Substitutions in a minibinder directed at Cmr5

The starting design is a helical minibinder of 91 residues, modelled with its fourth and fifth helices against Cmr5, a CRISPR type III-B/RAMP module-associated protein from Gammaproteobacteria. All structures and outcomes described here are computed predictions, and none has been measured.

Target sequence: MQQTMQQQRAAYALNKVKTASTNPTINQKEYKSYASQLPAMIHTNGLGQAAAFFRAKKGTHLELYKVLSEWLCKDQQPYQGCKDLLEGITTKDLHHYRLAQAEAQMLMDWVKKFAKAYMTGDED

Starting binder sequence: MSEIWDSLSPRQQEAFLSLLAFYEEKIRSAEGERRERLERAMARFEEKLREAGGSFEKFQFALLQLFVASGLDEDDAEEFSRKMTALFRAQ

Predicted complex (target, then binder):
């Protein structure tokens, strides 16, 4: 019996958030904030601009970029075979980009949800 | 290049020229690997622009690919993004 894609997204997102929550080099307040920011930026500015902004920064922004990049480059994902999300965006066609953007939105909604549940901090 | 150019409105043409002028200045001010990266990204953009024909959506995507491939620092990326948005919203 196969898991649904939503179940797979949720399992991946939970694993990443729980791992980050135990990593002392990751600021949990930042992670929670940026996990909310990334899907909002994808919605407003699109995947390419959002990914480039997060990738250009260090620390916690880059961690969120890596979560998204790893997922989108997995087998049966739009950028399968690419070593990185930005490579996928620059080398694949518009149809792949549309699929990747939709997938990114759905994945990051789970990451945002689990970050709110598992990360500590004073923001809403 | 001429197919997409002819399909742009005058406001879109102005926005596109502004974006190209910005990019040319980044190439002129860059050295070594940075300059080579910008030049390579522009060359790929020109190829994708030719493949886009008159499709504005493919033109927009080619510009996004140029932006991502360029690896601009935060300030330059912000300005490029503003110029892209101006172009995409122009009528």
């Amino acid at each position: 019996m196969q898991q649904t894609m939503q179940q797979q997204r949720a399992a991946y997102a939970l694993n990443k958030v729980k791992t980050a929550s135990t990593n002392p080099t990751i600021n949990q307040k930042e992670y929670k904030s940026y996990a909310s920011q990334l899907p909002a930026m994808i919605h407003t500015n699109g995947l390419g601009q959002a990914a480039a902004f997060f990738r250009a920064k260090k620390g916690t922004h880059l961690e969120l970029y890596k979560v998204l990049s790893e997922w989108l480059c997995k087998d049966q994902q739009p950028y399968q075979g690419c070593k990185d999300l930005l490579e996928g965006i620059t080398t694949k066609d518009l149809h792949h980009y549309r699929l990747a953007q939709a997938e990114a939105q759905m994945l990051m909604d789970w990451v945002k949800k689990f970050a709110k549940a598992y990360m500590t901090g004073d923001e809403d | 290049m001429s197919e997409i150019w002819d399909s742009l409105s005058p406001r879109q043409q102005e926005a596109f020229l502004s974006l190209l002028a910005f990019y040319e200045e980044k190439i002129r001010s860059a050295e070594g690997e940075r300059r080579e990266r910008l030049e390579r990204a522009m060359a790929r953009f020109e190829e994708k622009l030719r493949e886009a024909g008159g499709s504005f959506e493919k033109f927009q995507f080619a510009l996004l690919q140029l932006f991502v491939a360029s690896g601009l620092d935060e300030d330059d990326a912000e300005e490029f993004s503003r110029k892209m948005t101006a172009l995409f919203r122009a009528q």

Along binder helix 4, F61, L64, F67 and V68 cover a surface that includes target G48, F53, L86, L94 and Y97. Binder E57 forms a salt bridge with target R98, and binder Q65 hydrogen-bonds to the target backbone at I89, T90 and K92. From helix 5, E74 pairs with target K57, while S81 and M84 meet target Q49. Each candidate is made from, and compared with, the best design so far, called the parent.

The first candidate, E57M, replaces the binder glutamate that rests on target L94 and pairs with target R98. Given E57M, the model expects greatly diminished binding, and the parent stays. The candidate cannot be placed reliably on the target. Methionine retains a nonpolar stem but has no charge, so losing the salt bridge is a plausible cause.

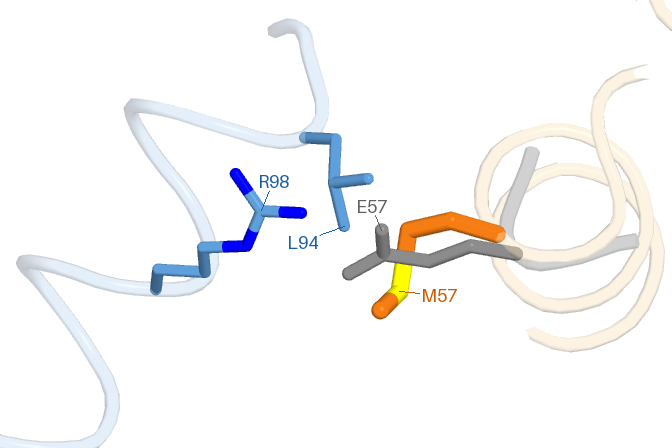
E57M is laid onto the parent's pose near target L94 and R98, with the old side chain in gray, the new one in orange and target residues in blue. Dashes in these pictures mark polar contacts in a single prediction; some don't hold up in repeat predictions, and the text doesn't count them.

E74D shortens the binder side chain that forms the salt bridge with target K57. It is likely about neutral for binding and is not kept. The aspartate only grazes target A56 and K57, which suggests that a full salt bridge adds little here.

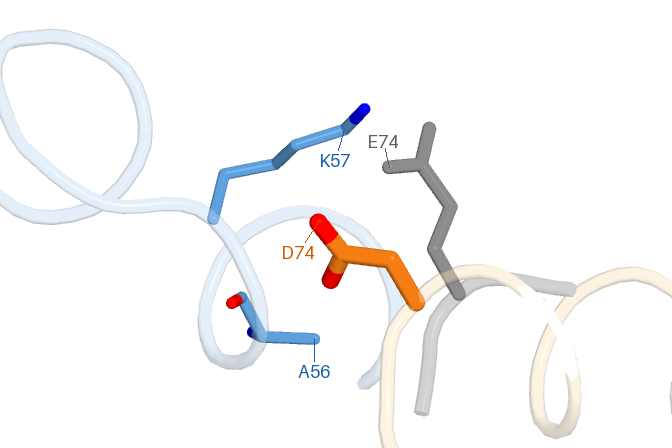
E74D is shown with target A56 and K57.

E74R reverses the charge of the same glutamate opposite target K57. Carrying E74R, the binder is predicted to bind much like the parent, which is retained. The arginine puts a positive charge near that of the lysine, an unfavorable pairing that flexible side chains and surrounding water may soften.

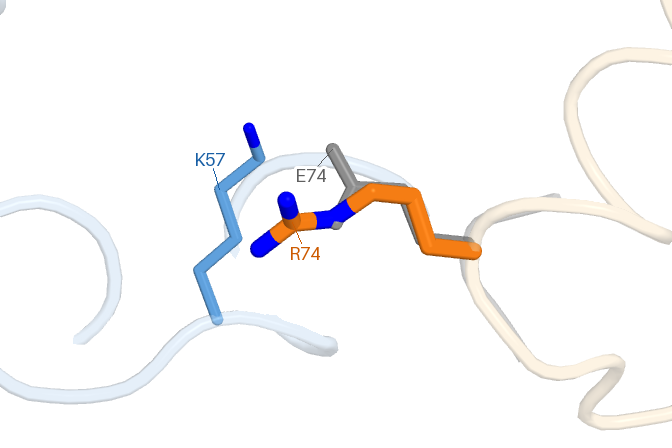
E74R is shown with target K57.

D75E lengthens an acidic residue of binder helix 5 that has no consistent contact with the target. Binding is expected to be essentially unaltered, and D75 stays. The glutamate also makes no lasting contact, so the target probably sees little difference.

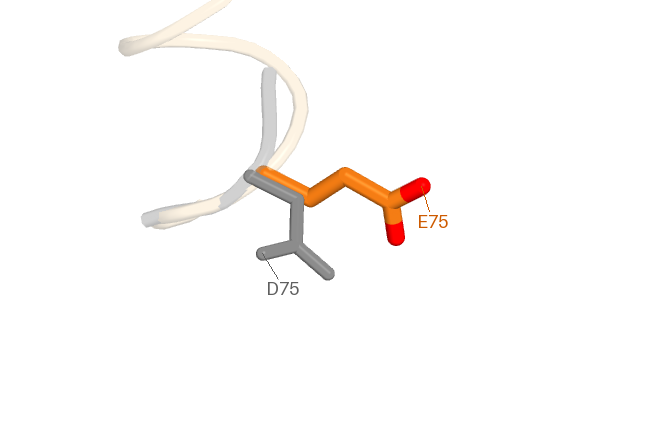
D75E is shown with no target residue near enough to draw.

F61M replaces the helix 4 ring that lies against target D93, L94 and Y97. The substitution is predicted to be highly detrimental to binding and is dropped. No dependable bound arrangement emerges. A flexible methionine, although hydrophobic, may be unable to reproduce the broad, flat surface of phenylalanine.

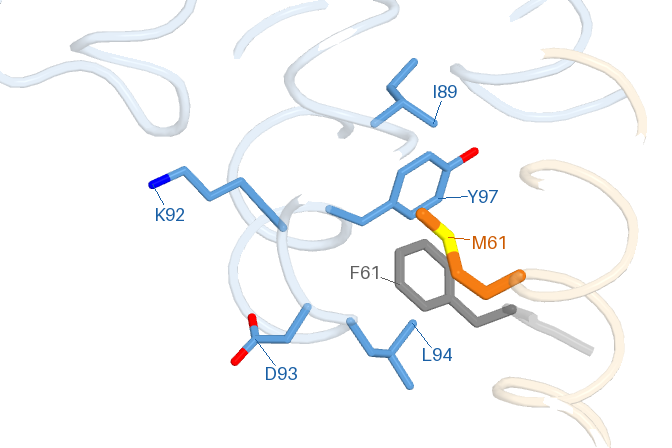
F61M is shown with target I89, K92, D93, L94 and Y97.

V68I adds a carbon to the helix 4 valine that sits against target G48, L86 and T90. With this substitution, the binder is predicted to bind better, and the candidate becomes the parent. Isoleucine contacts target L86, I89 and T90, and probably fills this largely nonpolar patch more fully. Elsewhere, binder T85 gains a hydrogen bond to target Q49, while binder F67 loses its contact with that residue.

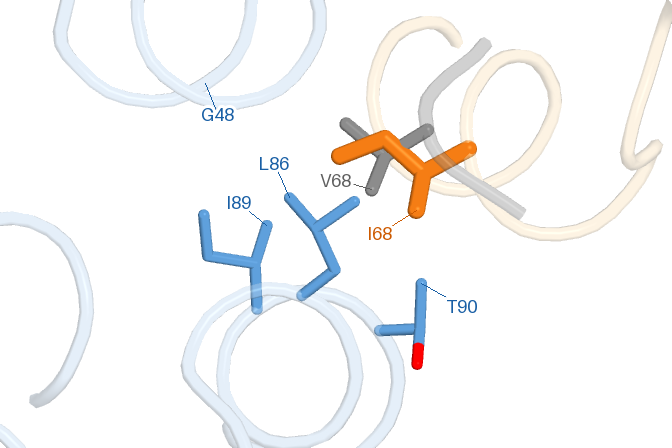
V68I is shown with target G48, L86, I89 and T90.

F61W enlarges the binder ring that meets target D93, L94 and Y97. Given F61W, the model expects much weaker binding, so phenylalanine stays. The candidate has no reliable placement. Aromatic character alone seems insufficient, and the larger indole may not fit the space.

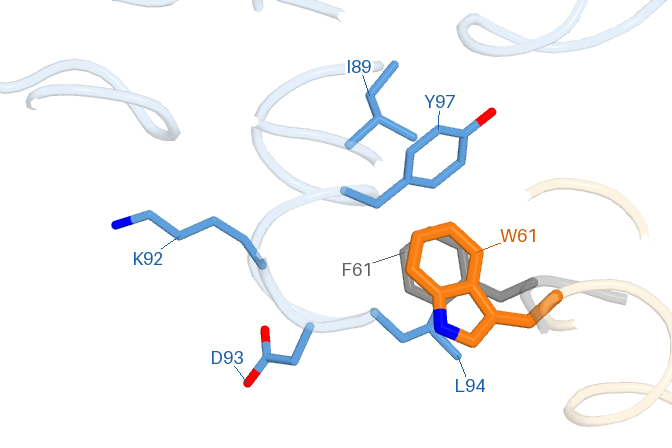
F61W is shown with target I89, K92, D93, L94 and Y97.

E78F puts an aromatic ring in place of a helix 5 glutamate that makes no regular target contact. The change is likely neutral for binding and is not carried forward. The phenylalanine finds no stable partner either, so its added hydrophobic surface apparently goes unused.

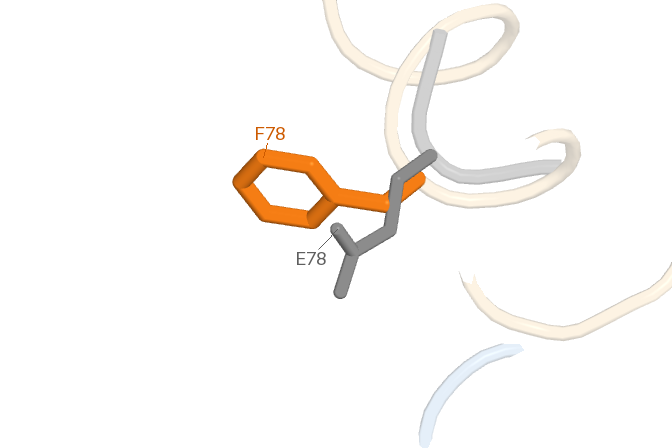
E78F is shown with no target residue within drawing range.

R89M removes the charge from a binder arginine in helix 5 that lightly brushes target T44 and N45. Carrying R89M, the binder is predicted to bind worse than the parent, and arginine is retained. Methionine holds no persistent contact. The arginine may offer a weak polar interaction, but such marginal contacts do not fully explain the loss.

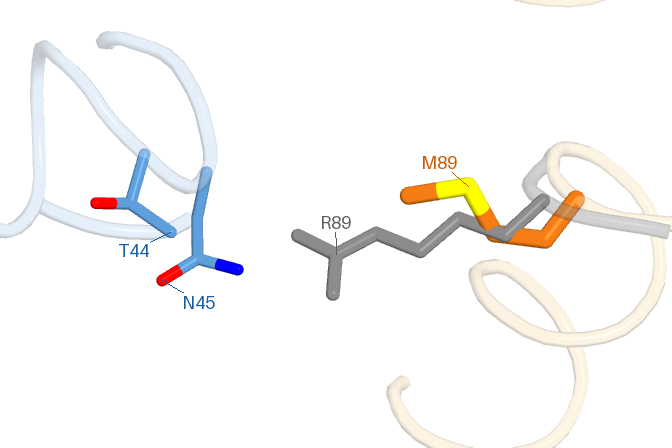
R89M is shown with target T44 and N45.

A77L enlarges a helix 5 alanine that has no sustained contact with the target. The model expects improved binding, and A77L joins V68I in the parent. The leucine itself only skims target F53 and A56, but binder E78 and S81 now also lie against F53. Binder F67 regains its contact with target Q49, and the hydrogen bond from binder T85 is lost. The benefit may come from helix 5 settling more closely around the target's aromatic ring.

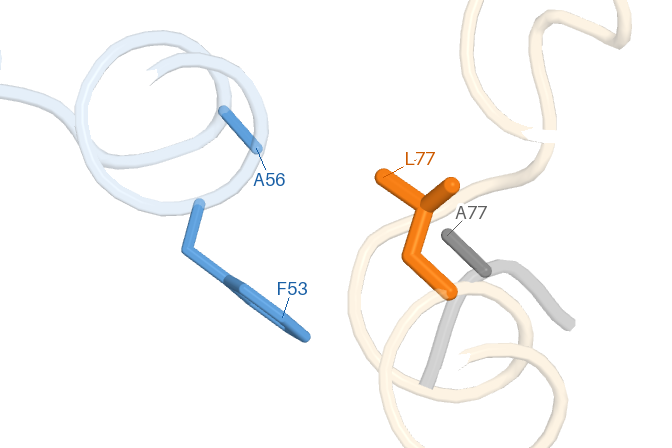
A77L is shown with target F53 and A56.

E57R reverses the charge of the binder glutamate that touches target L94 and pairs with target R98. It is predicted to be strongly detrimental to binding and is discarded. Arginine still contacts L94, but the salt bridge is gone. Taken with E57M, this suggests that the position needs a negative charge, and that nonpolar contact alone cannot compensate.

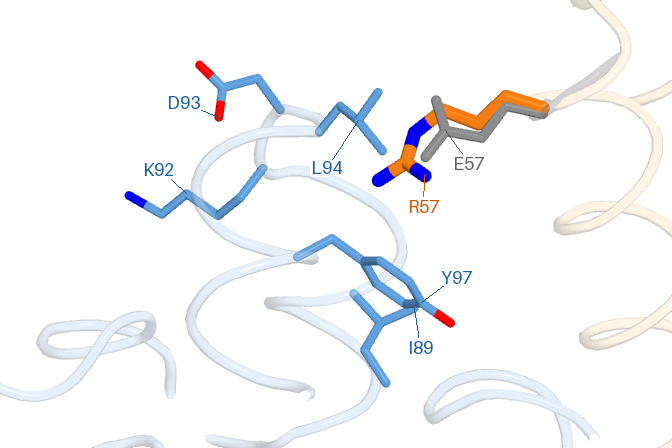
E57R is shown with the parent laid onto the new pose, near target I89, K92, D93, L94 and Y97.

S81L replaces the helix 5 serine that hydrogen-bonds to target Q49 and adjoins target F53. Carrying S81L, the binder is expected to bind far worse, and the parent stands. Leucine touches Q49 without the hydrogen bond and loses the F53 contact, while binder E74 gains packing against target K57. The missing hydroxyl, the extra bulk or both could be responsible.

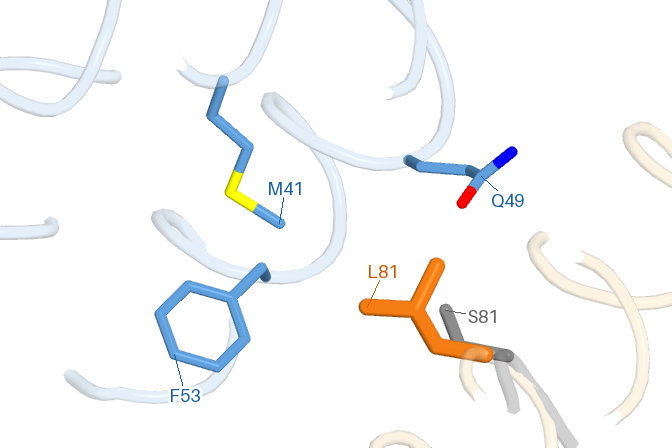
S81L is shown with target M41, Q49 and F53.

F88Y adds a hydroxyl to a helix 5 ring that just reaches target Q49. Given F88Y, predicted binding is about the same, and the substitution is not adopted. Tyrosine makes no consistent target contact, in keeping with a peripheral position.

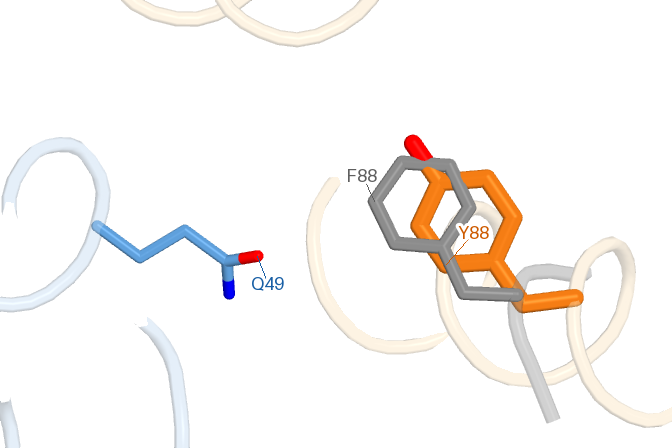
F88Y is shown with target Q49.

F61I exchanges the binder ring against target D93, L94 and Y97 for a branched aliphatic side chain. It is likely very detrimental to binding, and the parent is unchanged. The model finds no trustworthy complex. As with methionine, hydrophobicity without the ring's shape appears inadequate.

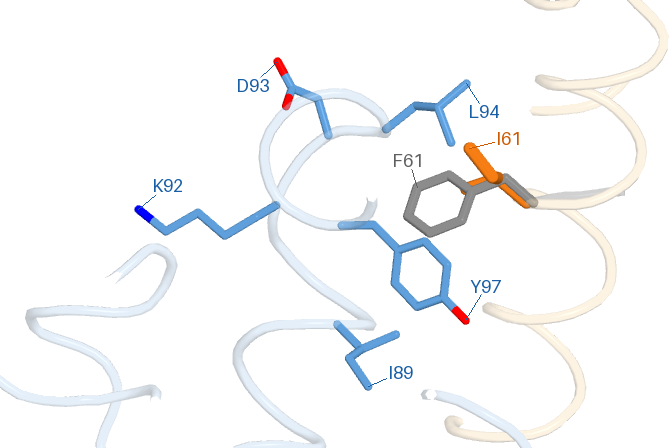
F61I is laid onto the parent's pose near target I89, K92, D93, L94 and Y97.

F61T puts a small polar residue in place of that same ring beside target D93, L94 and Y97. This candidate is predicted to bind far worse than the parent and is set aside. Its placement is also uncertain, leaving no contacts to interpret. Threonine offers much less nonpolar surface, and the variants at this position together suggest a site closely matched to phenylalanine.

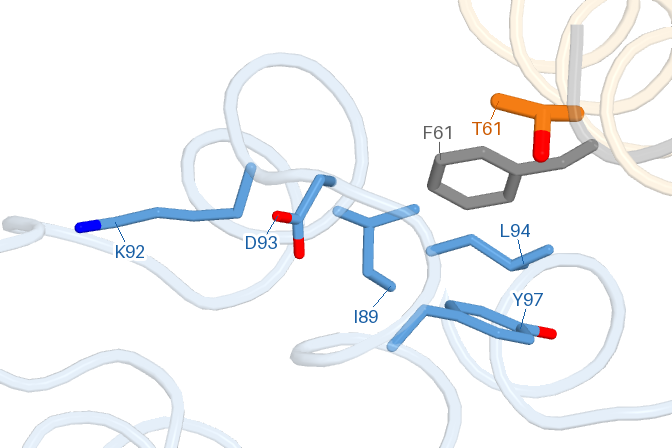
F61T is shown with target I89, K92, D93, L94 and Y97.

K58E reverses the charge of a helix 4 lysine in glancing contact with target L94. Given K58E, the model expects improved binding, and the substitution is kept. The glutamate rests more fully against L94, and binder L77 now sits against target F53. An acidic neighbor may also suit the salt bridge between binder E57 and target R98, although E58 forms none of its own with the target.

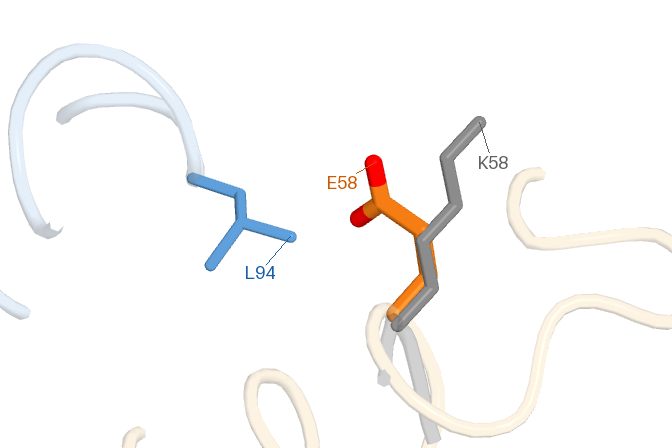
K58E is shown with target L94.

The best design is K58E+V68I+A77L. It is predicted to bind far better than the starting design, and its interface is modelled with confidence.

Final binder sequence: MSEIWDSLSPRQQEAFLSLLAFYEEKIRSAEGERRERLERAMARFEEKLREAGGSFEEFQFALLQLFIASGLDEDDLEEFSRKMTALFRAQ

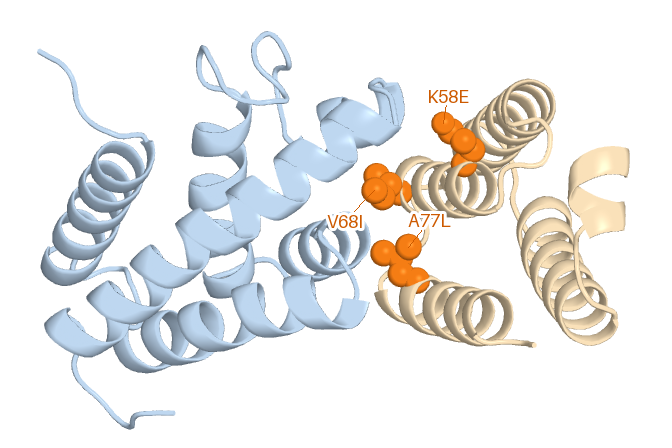
The final complex is shown with the target in pale blue, the binder in pale orange and the side chains of K58E+V68I+A77L as orange spheres.

Against this face of Cmr5, the predictions favor a closely fitted hydrophobic strip on binder helix 4, flanked by specific polar contacts. The clearest preferences are phenylalanine at 61 against target D93, L94 and Y97, glutamate at 57 opposite target R98, and a small hydrogen-bonding serine at 81 beside target Q49. They also favor isoleucine at 68 against target L86, I89 and T90, leucine at 77 against target F53, and glutamate over lysine at 58. Binder L64, F67 and M84 supply further packing, and binder Q65 bonds to the target backbone, though none of these was varied.

The changes tried at binder positions 74, 75, 78 and 88 make little predicted difference, even when they remove a salt bridge. The predictions argue against altering the size or shape of binder F61, removing the negative charge at 57, placing a bulky nonpolar residue at 81 and, less severely, exchanging the arginine at 89 for methionine.